Engineer: A tryptophan on a helix sits at the center of this site. The target is a metal-sulfur cluster assembly factor from Gemmatimonadota: MDFGAVLRETRGGRELPPPPAFTEPAADLAERARRALYEVADPEFPISIVDLGLVRGVEGDEKAGSVTVHLTFTATACPCMDFIEWDVRQRLLEMDGIRKVEIVTGWDPPWTTAAISARGRRLLRSVGVVT

The starting design is a helical minibinder of 84 residues: SDEDRINELMREEKPLFKELWAIFKLWIKNPEMTEKDLRRELEKAIEEFLEDEKDKEVVRRFVEEMIKKFRGLKKAYLARKAAQ

Predicted structure:
Amino acid sequence: MDFGAVLRETRGGRELPPPPAFTEPAADLAERARRALYEVADPEFPISIVDLGLVRGVEGDEKAGSVTVHLTFTATACPCMDFIEWDVRQRLLEMDGIRKVEIVTGWDPPWTTAAISARGRRLLRSVGVVT
Amino acid sequence: SDEDRINELMREEKPLFKELWAIFKLWIKNPEMTEKDLRRELEKAIEEFLEDEKDKEVVRRFVEEMIKKFRGLKKAYLARKAAQ
């Protein structure tokens, strides 16, 4: 199989639903970063890490150009942690004004399905993911 | 350090790192794609986007570390998908 050809055919498209419609401009760097994380997918679920409830907080320092993202995961020692970390860094470092991204992982309180947003639940149902 | 240079390159050579990431995602999700296929595609991207040989070597070391980290993820991903 020519994987180079497969890669070329799949470029440029987004695999996730569009982010929510935001009616107001982002107030600060942290909010801009948080909104961008709707474009970061969980490797197992076809929704963003924000809708899945993995993003617990975002902090920004505009003068330093730094963002700190507080993440959790659905299980401790999950092999997807490095995958999500890379995708978060990649997405945020694309943004103007961000020069450094720091990721802080927390397990308390543990993630449960209650953390999935109402939007996330609707999106999962629409692609056949059932509880 | 390699880590510092990689962070700079992620900002300066965004199309490269988007391509590298796409290649890794394809490899993780596709049981037919071997590590030999993976390395071939990664090398093609490195050669296409970079001119400085020192930067190429930094990125080559980086992708080798990522292959090591993502082997477990690929195995777990495919196992969970087979069970669904």
């Amino acid at each position: 199989m020519d994987f180079g050809a497969v890669l070329r055919e799949t470029r440029g498209g987004r695999e996730l639903p569009p982010p929510p419609a935001f009616t107001e401009p982002a107030a600060d760097l942290a909010e801009r970063a948080r909104r961008a994380l709707y474009e970061v997918a969980d490797p197992e679920f076809p929704i963003s890490i924000v809708d899945l409830g993995l993003v617990r907080g975002v902090e920004g320092d505009e003068k330093a150009g730094s963002v700190t993202v507080h993440l959790t995961f659905t299980a401790t020692a999950c092999p997807c942690m490095d995958f999500i970390e890379w995708d978060v860094r990649q997405r945020l470092l694309e943004m103007d004004g961000i020069r450094k991204v720091e990721i802080v992982t927390g397990w308390d309180p543990p993630w449960t399905t209650a953390a999935i947003s109402a939007r996330g639940r609707r999106l999962l149902r629409s692609v056949g993911v059932v509880t | 350090s390699d880590e510092d240079r990689i962070n700079e390159l992620m900002r300066e050579e965004k199309p490269l790192f988007k391509e590298l990431w796409a290649i890794f995602k394809l490899w993780i999700k596709n049981p037919e794609m071997t590590e030999k296929d993976l390395r071939r595609e990664l090398e093609k991207a490195i050669e296409e986007f970079l001119e400085d040989e020192k930067d190429k070597e930094v990125v080559r070391r980086f992708v080798e570390e990522m292959i090591k980290k993502f082997r477990g993820l690929k195995k777990a991903y495919l196992a969970r998908k087979a069970a669904q």

Analyst: Every structure and change in binding here is a prediction, with no measurement behind it.

Engineer: What does L26F do, in the binder's second helix?

Analyst: Predicted affinity is about level, so L26 stays. Leucine rests against target F3, V6 and L7. The phenylalanine cannot be placed reliably, so its contacts are unknown.

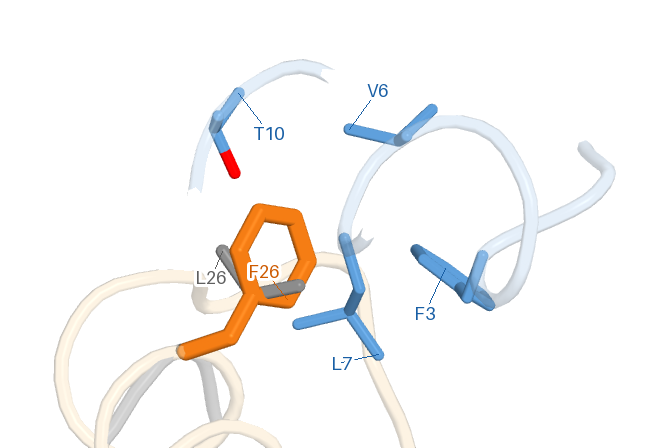
L26F beside target F3, V6, L7 and T10, with the old side chain gray, the new one orange and target residues blue. Here and below, any dashes link polar atoms that lie close in one sampled model; only those that persist from model to model count as bonds in the text.

Engineer: And K69F, in the fourth helix?

Analyst: It is computed to be unfavorable. Lysine only grazes target D82, and the new ring's position is uncertain. Losing a positive charge near that acid may be the cost.

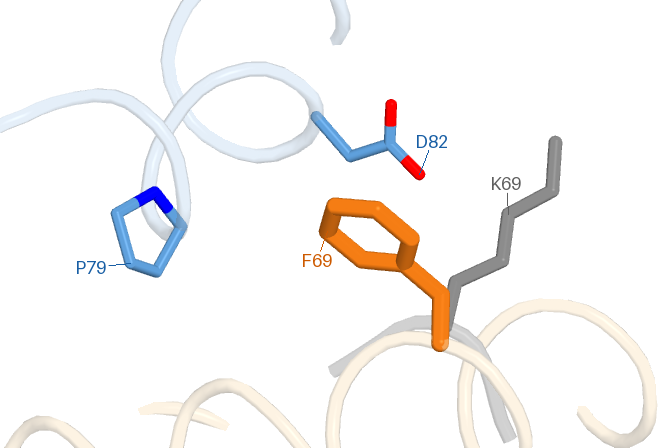
K69F near target P79 and D82.

Engineer: What about F24Y, in the second helix?

Analyst: Computed binding hardly moves. Binder F24 has no consistent target contact here, and the tyrosine has no dependable placement, so phenylalanine stays.

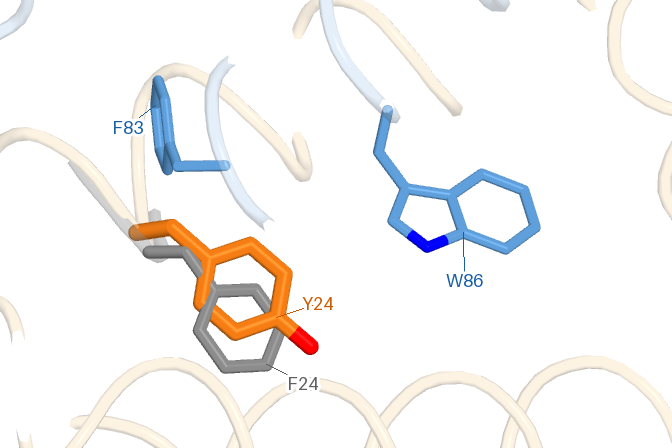
F24Y near target F83 and W86.

Engineer: K18D, on the same helix?

Analyst: Predicted affinity falls. Lysine forms a salt bridge with target E94. Aspartate's position is unresolved, but it would presumably turn that attraction into repulsion.

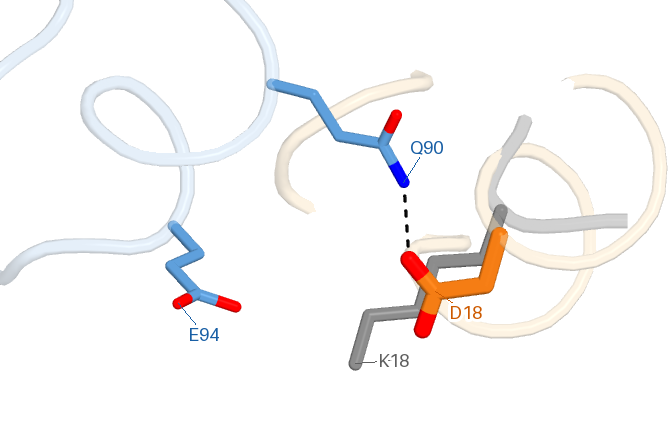
K18D near target Q90 and E94.

Engineer: How does L73T fare, in the fourth helix?

Analyst: The modelled interaction gets stronger, and this becomes the working design. Leucine lies against target P79, C80 and F83. The smaller threonine keeps P79 and hydrogen-bonds to target D82, suggesting that a hydroxyl suits this spot. Contacts shift elsewhere too, with binder N7 reaching target L93 and R99.

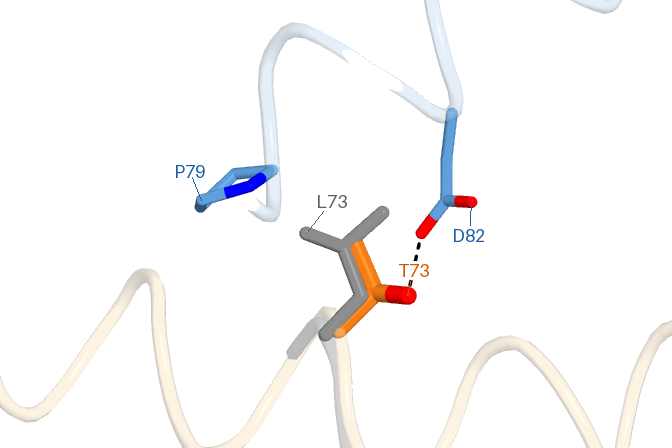
L73T near target P79 and D82, with the old binder laid onto the new pose.

Engineer: What happens with N7I, in the first helix?

Analyst: Computed binding goes down. Asparagine touches target L93 and hydrogen-bonds to the backbone of target R99. Isoleucine only brushes both, and its side chain cannot make that bond, which probably explains the loss.

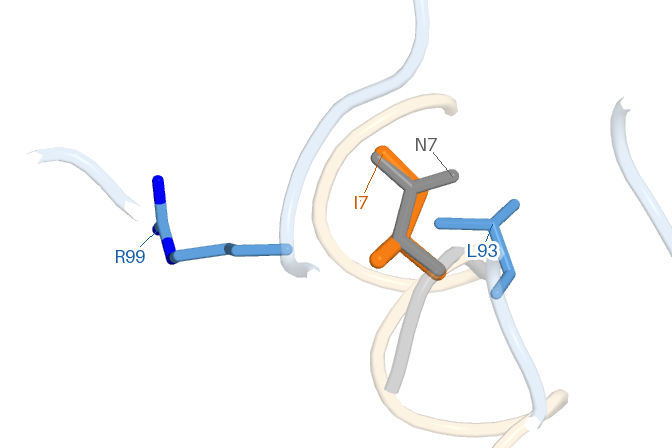
N7I near target L93 and R99.

Engineer: And W21R, in the second helix?

Analyst: Predicted affinity rises, and the mutation is kept. Tryptophan contacts target D82, F83 and W86 and hydrogen-bonds to D87. Arginine still lies against both aromatic rings and forms a salt bridge with D87. Its long, positively charged side chain seems suited to rings bordered by an acid.

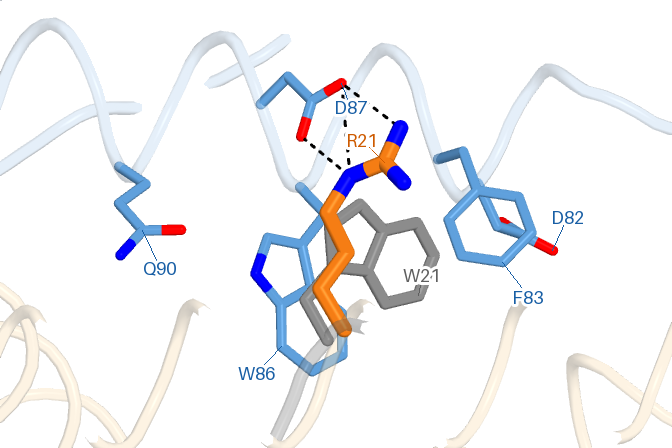
W21R among target D82, F83, W86, D87 and Q90.

Engineer: What about K25M+R80W, in the second and fourth helices?

Analyst: The pair is favored by the calculation and joins the working design. Methionine keeps lysine's contact with target F83 and adds C80. Tryptophan gives up arginine's salt bridge to target E44, retains P79 and adds C78. Binder Y77 also meets target C80. Covering this largely nonpolar patch may be what helps, though neither mutation can be credited alone.

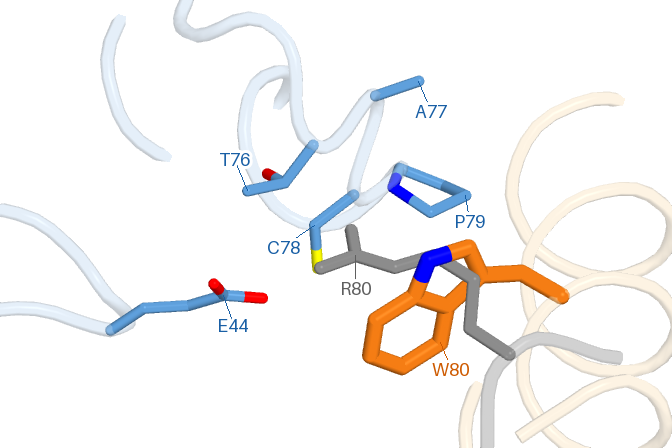
R80W near target E44, C78 and P79.

Engineer: F17S, in the second helix?

Analyst: The modelled interaction gets much weaker. Phenylalanine only skims target W86 and Q90, and serine makes no lasting contact, so direct contacts hardly explain the size of the drop. Binder M10 loses target R89 and L93, hinting that the ring supports the surrounding structure.

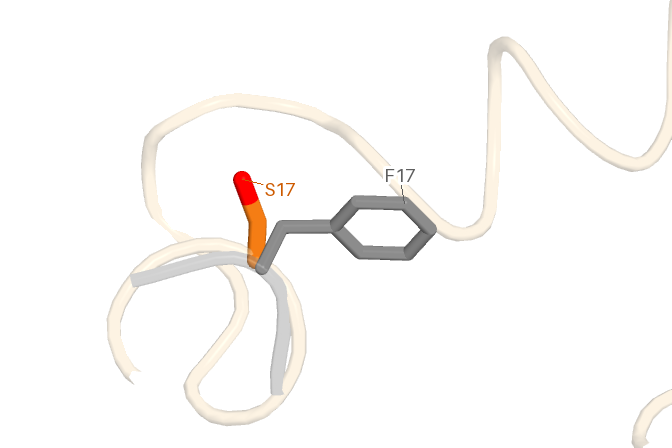
F17S with the old binder laid onto the new pose and no target residue close enough to draw.

Engineer: And K14G, near the start of that helix?

Analyst: Predicted affinity falls sharply, so lysine stays. Its packing and salt bridge with target E94 both vanish, and binder N7 loses its hold on target L93 and R99. Glycine's flexibility may also loosen the helix.

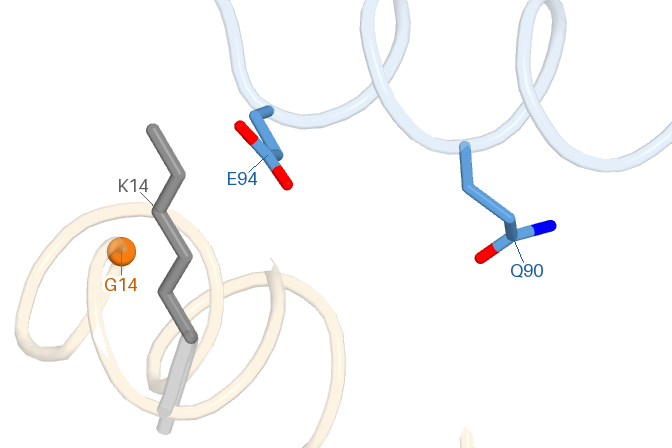
K14G near target Q90 and E94.

Engineer: What does K14P+I28V do, at opposite ends of that helix?

Analyst: Computed binding goes up, and both mutations carry forward. Proline touches target E94 without lysine's salt bridge, while binder K18 now pairs with that acid and binder M10 gains target Q90. Valine contacts target F83, as isoleucine does. Position 14 may need contact or rigidity more than charge, but this variant does not separate the two mutations.

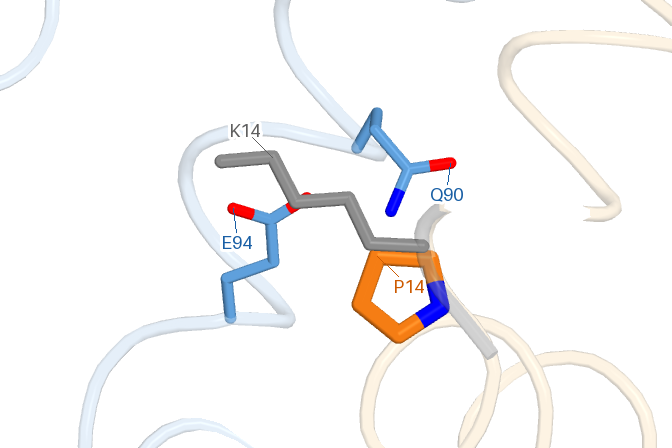
K14P near target Q90 and E94.

Engineer: How about R11L+E19K, in the first and second helices?

Analyst: This variant is disfavored by the calculation. Binder R11 lightly touches target L93, M95 and I98, whereas leucine meets E94. Binder E19 has a salt bridge with the target's own R11, which lysine exchanges for contact with target L7. That charge reversal is a plausible cause, though it is not isolated.

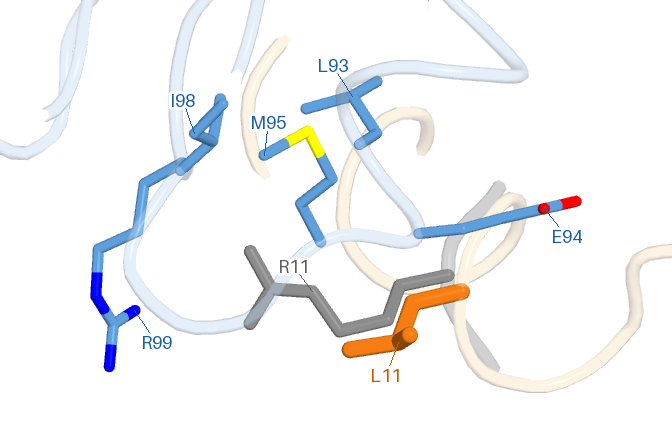
Binder R11L near target L93, E94, M95, I98 and R99.

Engineer: What if R21W puts tryptophan back in the second helix?

Analyst: Computed binding drops steeply, so arginine stays. Tryptophan still meets target F83 and W86 and hydrogen-bonds to the F83 backbone, but the salt bridge to target D87 is gone. Both directions of this swap point to the value of that charge pair.

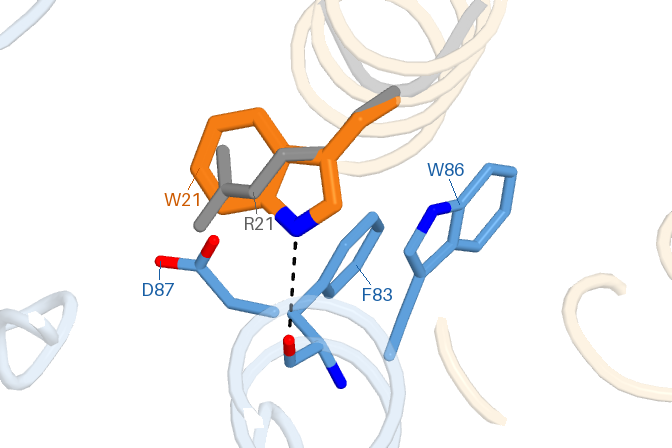
R21W near target F83, W86 and D87.

Engineer: M10R, in the first helix?

Analyst: The calculation shows no clear preference, and methionine remains. Both residues touch target Q90 and L93 and bond to Q90 through their backbone. Arginine loses target W86 but adds a side-chain hydrogen bond to Q90, perhaps an even trade.

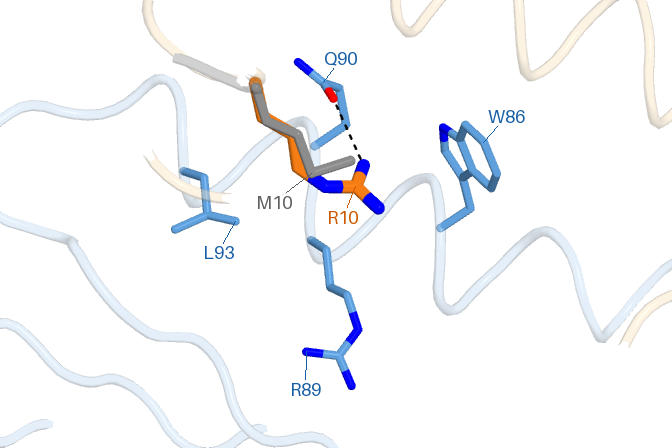
M10R near target W86, R89, Q90 and L93.

Engineer: And F24Y+E32S, in the second helix and the following loop?

Analyst: Predicted affinity is essentially unchanged, and neither is kept. Binder F24 by now rests against target F83 and W86, and tyrosine does likewise. Glutamate and serine at position 32 each only graze target F3.

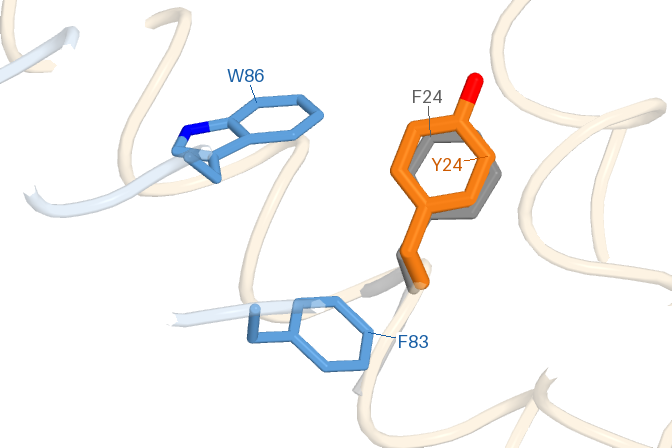
F24Y beside target F83 and W86.

Engineer: What about M66Q, in the fourth helix?

Analyst: The modelled interaction holds steady, so the working design keeps methionine. Both side chains lie against target W86, suggesting that similar length is enough here despite the added polarity.

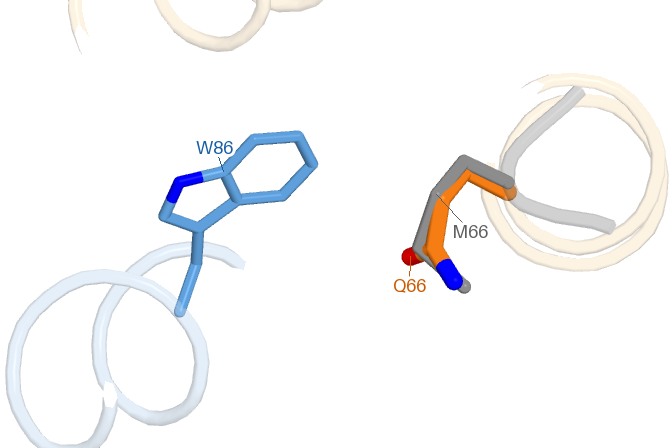
M66Q beside target W86.

Engineer: And R11F, in the binder's first helix?

Analyst: It is computed to be roughly neutral and is not adopted. Phenylalanine replaces arginine's glancing contacts with packing against target E94, M95 and D96. Binder M10 meanwhile loses target W86 and its backbone bond to Q90, which may offset any gain.

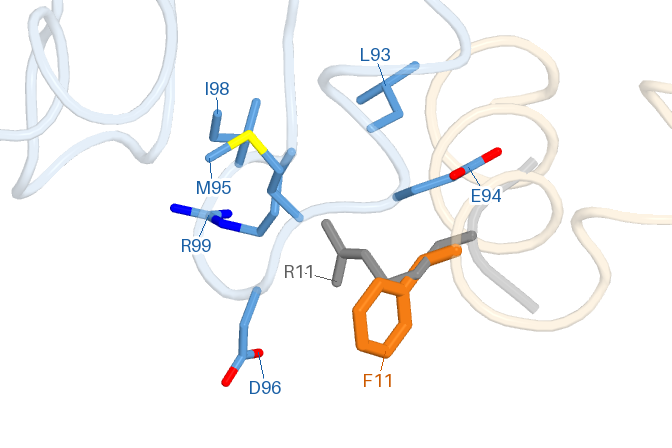
Binder R11F near target L93, E94, M95 and D96.

Engineer: Which design ranks highest overall?

Analyst: The one carrying K14P+W21R+K25M+I28V+L73T+R80W. Its predicted binding is far stronger than the starting design's, and its interface is modelled with confidence. Its sequence is: SDEDRINELMREEPPLFKELRAIFMLWVKNPEMTEKDLRRELEKAIEEFLEDEKDKEVVRRFVEEMIKKFRGTKKAYLAWKAAQ

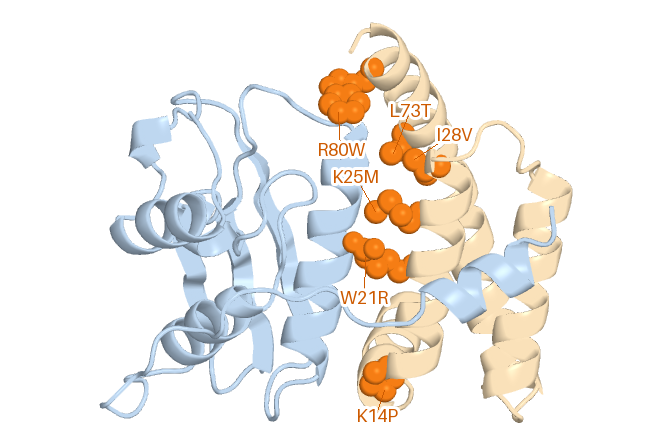
The whole final complex, with the target pale blue, the binder pale orange and side chains that differ from the start as orange spheres.

Engineer: So what does this target want from a binder?

Analyst: The predictions favor nonpolar cover around target F83 and W86, supplied by binder residues including F24, M25, F62 and F70, with arginine at 21 reaching target D87. Nearby, they favor a small hydroxyl-bearing residue at 73 for target D82, and methionine at 25 together with tryptophan at 80 over target C78, P79 and C80. Binder I23 and L26 cover a separate nonpolar patch around target L7.

Around the rim, the favored design has asparagine at 7 for the backbone of target R99, and complementary charges: binder K18, E19 and K69 face target E94, R11 and E85, respectively. It also has proline at 14, introduced alongside valine at 28, and keeps phenylalanine at 17. Binder positions 10, 11, 24, 26 and 66 tolerate some substitution. The predictions argue against glycine at 14, serine at 17, an acid facing target E94, and hydrophobic replacements that remove the polar groups at 7, 21 or 69.